The target is an arylsulfatase from Roseobacteraceae.

Target sequence: MVKITCLHTAQVHVDRFDGLFAAQGWDGALDHIVRPDLLARAQADGIEAVAEDLHTLLEGAEGVDAVLCTCSTLGPLVDRFDRPTVLRIDRPAMTAAAAYPDVLIAVCLESTRSASLALFEDCAKGTAAQAQVVICPAAWPHFEAGDMNAFYRQIAQSVGQAVIAAPQTACIVLAQASMQGAAMLLSDMGVPVLATPVLAVRQAIRIARQAPA

Starting minibinder, 68 residues: MSLEEIIEEAIKQFLILVEAAKNGGDKEELKEQFIDMFLYYWDKSNGNEYIYEVMEKLFEIFLKILKN

Predicted complex (target, then binder):
């Protein structure tokens, strides 16, 4: 049976990604590893503090047909692990965003800022695409409290103001998986709003199905 | 709730909002009511992508109705 493992840093993503994979027609095995401690340590002590633990987790998962790491903060460590079957959640969205000349990348965590911009620059090599990063720091406490309505509304408010201040914006990327619901609230801004989860799920399925039978 | 039940209820609520828009309801208030409906059914579906896609299409239609 073809198997995908999701690596999360928030419990809320388990049910969400079960639904996302089902909506994409996934009929293989799907399991979840939830490590909120890795995000907490990365926020407190920097991403290098969790590098060894994440490496060990990813090594233990190499037997599955694909691994999807749904935490954008851990993305640079996923890239450093450098396996074709291990995908960081934000790469497919950043690749799609690189088709636009002026991209606004929104994050809720300062720990994700530099990783998200570096990923975009990697995806945009050889193009004229440029990006700037907007931090929505007032939103993250709402996510931690489980107040998803307030979370999405704060993101939409912060991003909306940033687009007004940067009217050449041609595309918005919501770089953290938790932010997806805010895309609906931004849908009347007149530019594409890309969230990470659906594109990443589609790519994880493609990766898993390319494995030998 | 099943996906069918969620979709059926969301369509009923959407049609109520459309009628309010045709009767001269406040555009920003009705837009906020749609967003509240989206967040309610999105949560009831545990973040199901089919529900998200349905709501996205309904919102595109609703925004066109509000502009006219």
């Amino acid at each position: 049976m073809v198997k995908i493992t999701c690596l999360h840093t928030a419990q809320v993503h388990v049910d969400r990604f079960d639904g996302l994979f089902a909506a994409q027609g996934w009929d293989g095995a799907l399991d979840h590893i939830v490590r909120p401690d890795l995000l907490a340590r990365a926020q407190a002590d920097g991403i290098e503090a969790v590098a060894e633990d994440l490496h060990t987790l990813l090594e233990g998962a190499e037997g599955v047909d694909a691994v999807l790491c749904t935490c954008s903060t851990l993305g640079p460590l996923v890239d450093r692990f450098d396996r074709p079957t291990v995908l960081r959640i934000d790469r497919p969205a950043m690749t799609a965003a690189a088709a636009y000349p002026d991209v606004l990348i929104a994050v809720c965590l300062e720990s994700t800022r530099s990783a998200s911009l570096a990923l975009f620059e990697d995806c945009a090599k050889g193009t004229a695409a440029q990006a700037q990063v907007v931090i929505c720091p007032a939103a993250w406490p709402h996510f931690e409290a489980g107040d998803m309505n307030a979370f999405y509304r704060q993101i939409a408010q912060s991003v909306g103001q940033a687009v007004i201040a940067a009217p050449q914006t041609a595309c918005i990327v919501l770089a953290q998986a938790s932010m997806q619901g805010a895309a609906m609230l931004l849908s009347d801004m007149g530019v594409p709003v890309l969230a990470t989860p659906v594109l990443a799920v589609r790519q994880a399925i493609r990766i898993a199905r390319q494995a030998p039978a | 709730m099943s996906l069918e039940e969620i979709i059926e209820e969301a369509i009923k609520q959407f049609l109520i909002l459309v009628e309010a828009a045709k009767n001269g309801g406040d555009k920003e208030e009705l837009k906020e009511q749609f967003i509240d409906m989206f967040l309610y059914y999105w949560d009831k579906s545990n973040g199901n992508e089919y529900i998200y896609e349905v709501m996205e299409k309904l919102f595109e239609i609703f925004l066109k109705i509000l502009k006219n």

Every structure and outcome here is computed: a model's assessment of the predicted interface settles each comparison, and nothing is measured in the lab.

The first round makes the binder mutation I35W, and the modelled interaction gets weaker. Isoleucine 35, in helix 2, rests against target L185. Tryptophan keeps that contact, reaches target Y152 and M184, and hydrogen-bonds to target N149, but binder D36 loses its salt bridge to target R153. The bulky indole may gain its contacts at the expense of that charge pair. The starting sequence remains the working design.

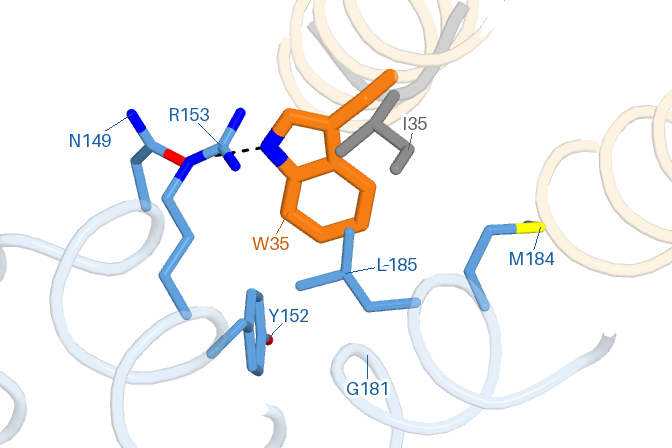
I35W near target N149, Y152, R153, M184 and L185, with the old side chain gray, the new one orange and target residues blue. In every panel, a dashed line is a polar contact in that particular model; some don't hold up in repeat predictions, and the text doesn't count them.

Round 2, E32L+E49P, scores below the working design. In helix 2, leucine cannot keep the salt bridge from binder E32 to target R153. In helix 3, proline still lies against target L20 and A23 but gives up binder E49's hydrogen bond to target Q180. Either loss could contribute.

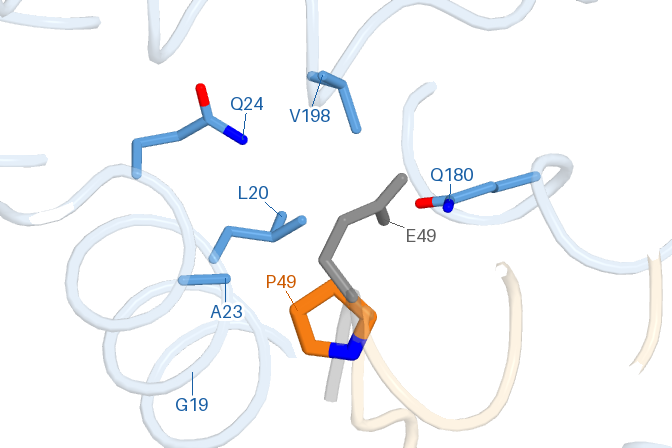
E49P beside target G19, L20, A23, Q180 and V198.

With D36Y+F59S in round 3, the modelled interaction becomes far weaker. The pair removes both binder D36's charge opposite target R153 and the helix 3 ring that covers target M184. The model cannot place this variant reliably, so its new contacts are unknown.

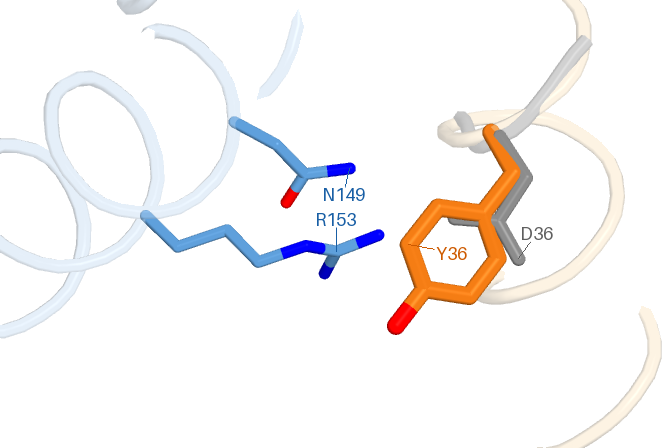
D36Y overlaid on the earlier design's pose, near target N149 and R153.

Round 4 tries L63T, which scores lower than the working design. This helix 3 leucine leans on target D188, whereas threonine makes no consistent contact, perhaps because it is shorter and less suited to a helix. Binder E49 also comes away from target L20.

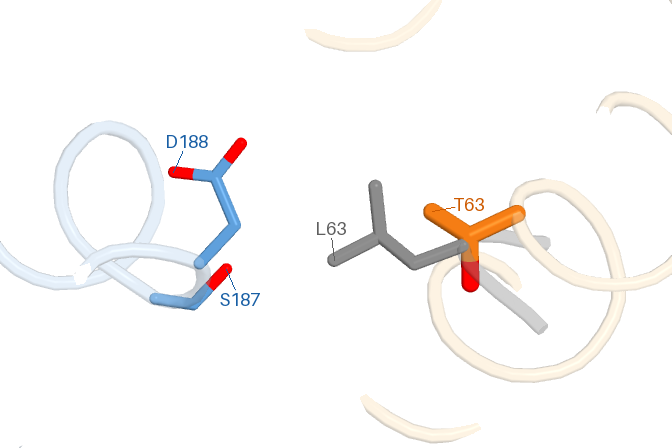
L63T opposite target S187 and D188.

In round 5, W42Y+Y50F makes the modelled interaction stronger. In helix 2, binder W42 lies against target Q180, while the smaller tyrosine settles on target Y152 and G181. In helix 3, removing binder Y50's hydroxyl costs a hydrogen bond to the backbone of target A23. Elsewhere, binder L39 gains target R153 and binder E56 loses its packing against target M184. A better fit at position 42 is plausible, though neither mutation is tested alone. Both enter the working design.

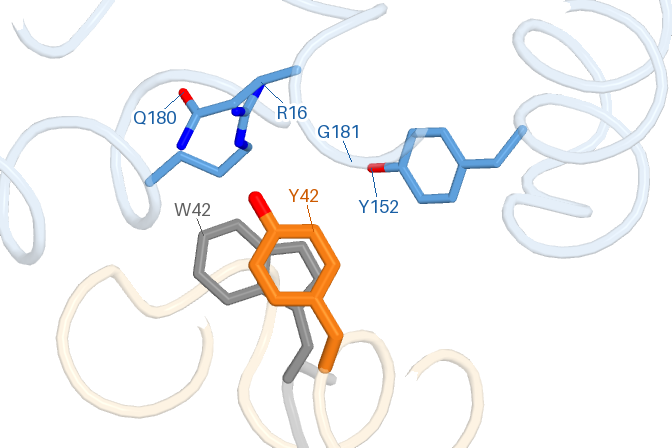
W42Y among target R16, Y152, Q180 and G181.

Round 6 brings L63P, and the variant scores far below the working design. The leucine now only grazes target D188, proline finds no lasting contact, and binder L39 gains target L185. These small changes do not explain the drop. Proline lacks the backbone NH that a helix needs for hydrogen bonding, so it may distort helix 3.

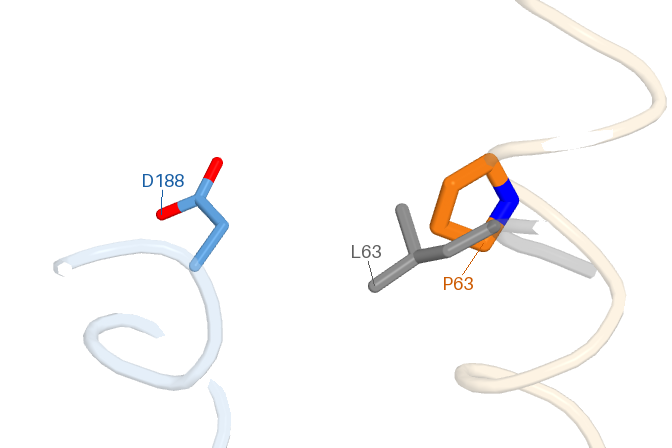
L63P next to target D188.

F38M, in round 7, leaves the modelled interaction much weaker. Binder F38, in helix 2, spans target M184 and L185, but methionine reaches only M184. Despite some gains along helix 2, binder F59 loses its packing against target M184, and binder Y52 its hydrogen bond to that residue's backbone. The rigid ring probably helps seat both helices around this hydrophobic spot.

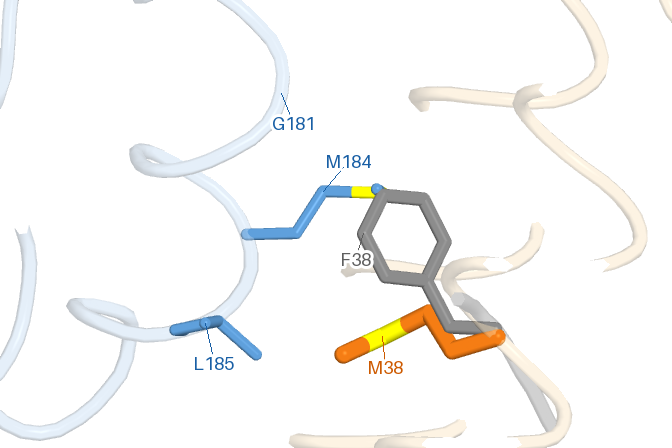
F38M facing target G181, M184 and L185.

Round 8 combines I35V+F38I and also scores far lower. The original side chains cover target M184 and L185, and the variant has no dependable placement. Both replacements are smaller and branch next to the backbone, which suggests that hydrophobic character is not enough without the shape to fill the space.

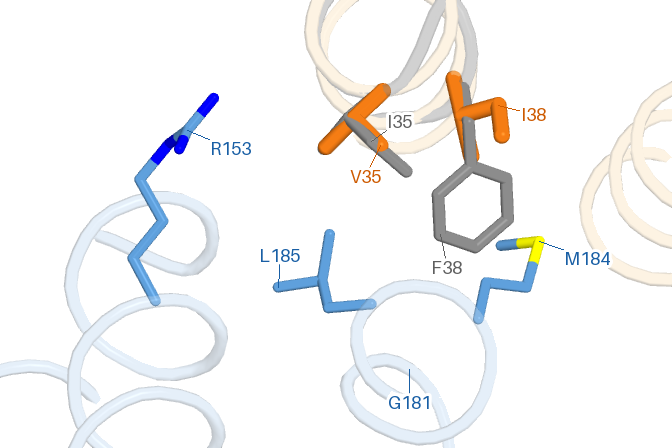
I35V+F38I near target R153, G181, M184 and L185.

The modelled interaction weakens sharply with E53D+M55R in round 9. In helix 3, binder E53 only brushes target Q24, and binder M55 only brushes target M184. The variant's position is uncertain, so contacts offer little explanation. A charge at position 55 might disturb the binder's own packing.

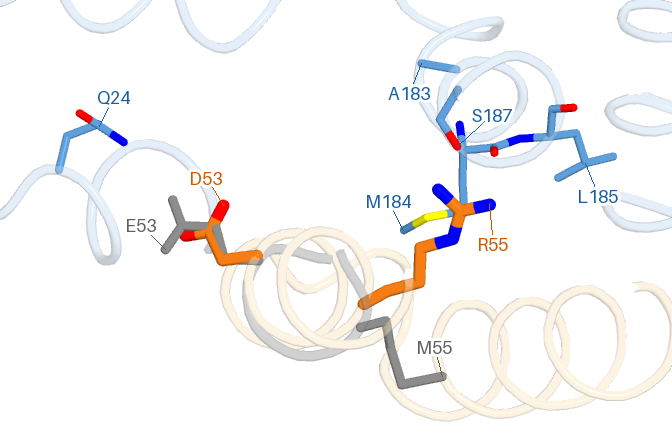
E53D+M55R overlaid on the earlier design's pose, near target Q24, A183, M184, L185 and S187.

Round 10 introduces G47E, which scores above the working design. This loop glycine has no side chain and hardly meets target R16. Glutamate extends to target Y152, lying against it and forming a hydrogen bond, while binder L63 regains its packing against target D188. The added reach seems to give the loop its own hold on the target. G47E is carried forward.

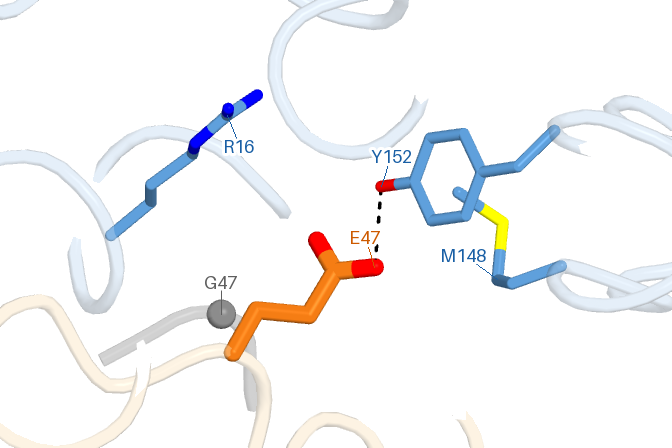
G47E beside target R16, M148 and Y152.

In round 11, E47S+M55D makes the modelled interaction far weaker, and no trustworthy complex emerges. Serine is probably too short to reproduce binder E47's contacts with target Y152. Aspartate again puts a charge in place of the hydrophobic binder M55, so either mutation could be responsible.

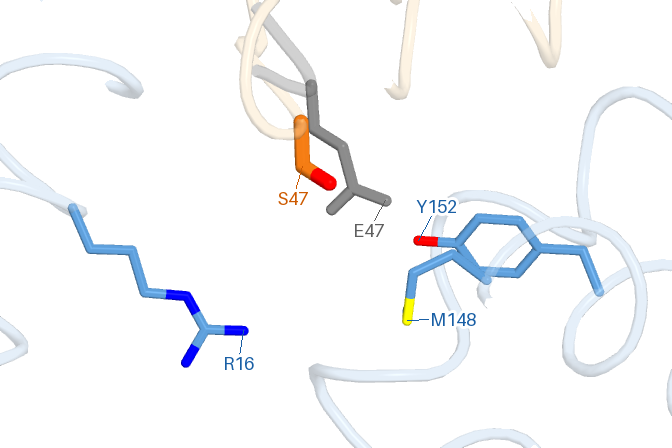
E47S with target R16, M148 and Y152.

E49R+E53P, round 12, falls far below the working design. Arginine reverses the charge of the binder residue that meets target L20, A23 and Q180, and proline enters helix 3. The variant cannot be placed with confidence. A disrupted helix is a reasonable guess, although the arginine may share the blame.

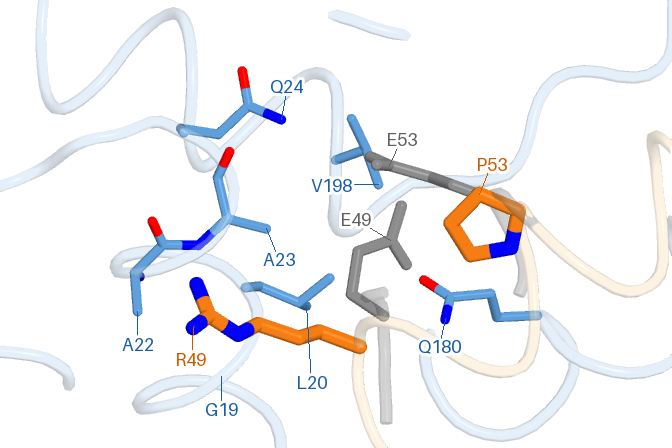
E49R+E53P near target L20, A23, Q24, Q180 and V198.

Round 13 tests E49S+E56R, and the modelled interaction is essentially unchanged. Serine gives up target A23 and Q180 but stays against target L20 and hydrogen-bonds to its backbone. Further along helix 3, arginine lies on target M184, which binder E56 scarcely reaches, and binder N46 gains a hydrogen bond to target D15. Gains and losses may cancel, and neither mutation is kept.

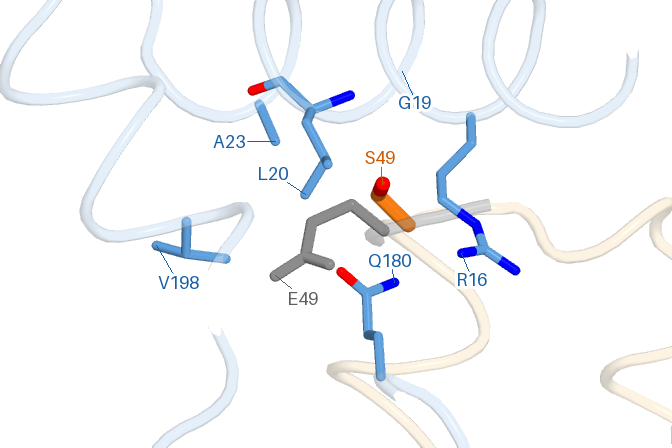
E49S among target G19, L20, A23 and Q180.

With K31M+N46Y, round 14 scores far below the working design. Methionine removes the helix 2 charge that pairs with target D188, and tyrosine adds bulk where the binder's loop skims target D15. The prediction settles on no reliable arrangement, and the two effects cannot be separated.

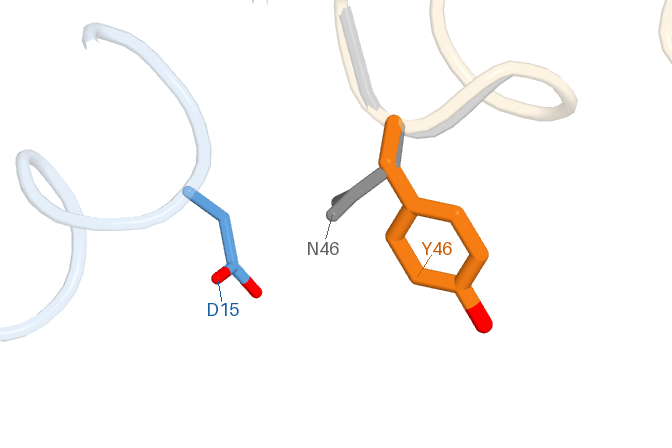
N46Y overlaid on the earlier design's pose, next to target D15.

Round 15 pairs E49R+E56W, and the modelled interaction gets much weaker. Arginine preserves the contacts with target L20, A23 and Q180, and tryptophan spreads over target A183 and M184. Other contacts appear too, but binder Y52 loses both its packing and its hydrogen bond at target M184, and binder E47 stops packing against target Y152. The tryptophan may be displacing binder Y52, a reminder to check what a large side chain costs its neighbours.

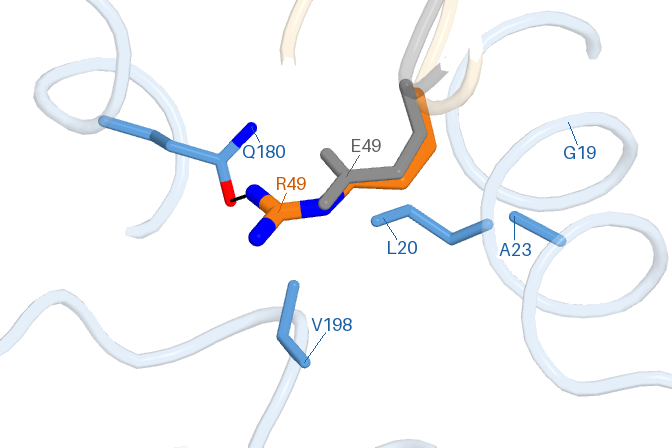
E49R beside target G19, L20, A23, Q180 and V198.

F38V+L63K scores far lower in round 16. Valine retains target M184 but not L185, as methionine does in round 7. Lysine adds a hydrogen bond to target S187 and a salt bridge to target D188, yet binder K31 loses its own bridge to that aspartate. The new charge pair seems merely to replace an old one, while the ring at position 38 is probably missed again.

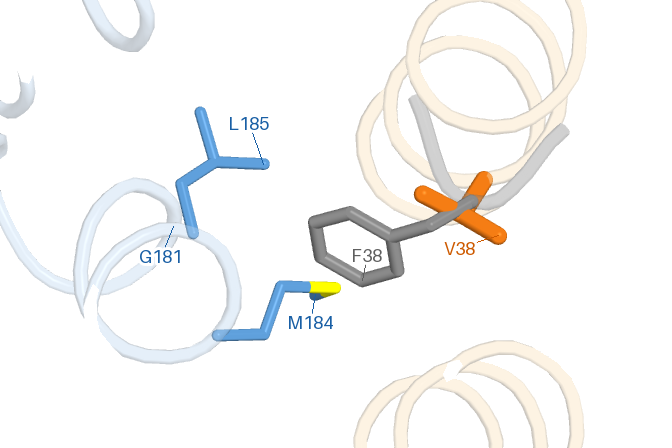
F38V opposite target G181, M184 and L185.

In round 17, I35Y+F59I strengthens the modelled interaction. Tyrosine keeps the contact with target L185 and, unlike tryptophan in round 1, leaves binder D36 paired with target R153. Isoleucine holds on to target M184 and adds S187. Binder K31, F38 and L63 also gain packing against target D188, G181 and S187, respectively. The helices appear to sit more snugly, though the credit belongs to the pair, and both mutations are kept.

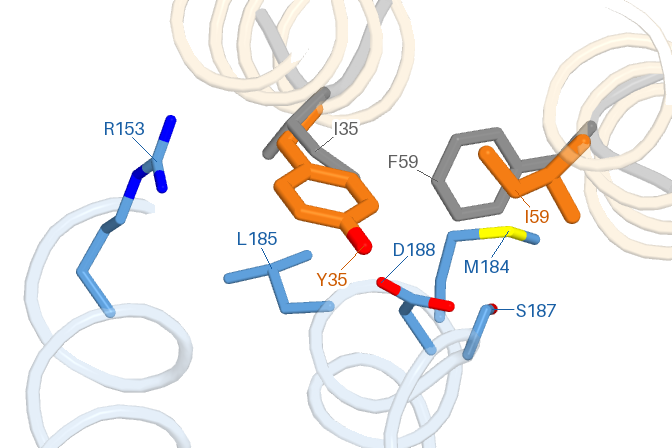
I35Y+F59I among target R153, M184, L185, S187 and D188.

The best design overall carries I35Y+W42Y+G47E+Y50F+F59I. Its interface is confidently predicted, and its modelled interaction is far stronger than that of the starting design.

Final sequence: MSLEEIIEEAIKQFLILVEAAKNGGDKEELKEQFYDMFLYYYDKSNENEFIYEVMEKLIEIFLKILKN

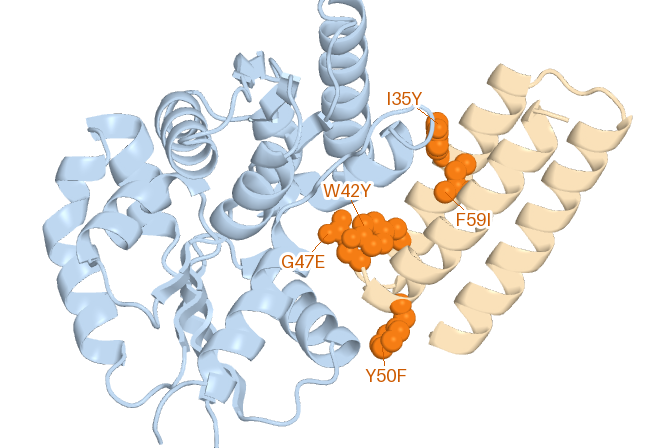
The whole final complex, with the target pale blue, the binder pale orange and side chains that differ from the start as orange spheres.

The predictions favor a binder that covers target M184 and L185 with well-fitted hydrophobic and aromatic side chains. Binder F38 is the clearest case, since every variant replacing it scores far lower. Around it, binder Y35 rests on target L185, binder Y52 hydrogen-bonds to the backbone of target M184, and binder I59 and L63 extend the packing to target S187 and D188. Target Y152 offers another platform, met by leucine at binder position 39, tyrosine at 42 and glutamate at 47.

Around this centre, the predictions favor complementary charges: binder K31 against target D188, binder E32 and D36 against target R153, and binder E47 against target R16, a salt bridge present in the final model. Binder position 49, by target L20, suits glutamate and tolerates serine, at least alongside E56R.

The predictions disfavor proline in helix 3, tryptophan at binder position 35 and threonine at 63. Paired mutations also caution, less conclusively, against a charge at binder position 55, tryptophan at 56 and removing the salt bridges. Extra contacts alone do not ensure a stronger modelled interaction, especially when they displace those already holding target M184 or R153.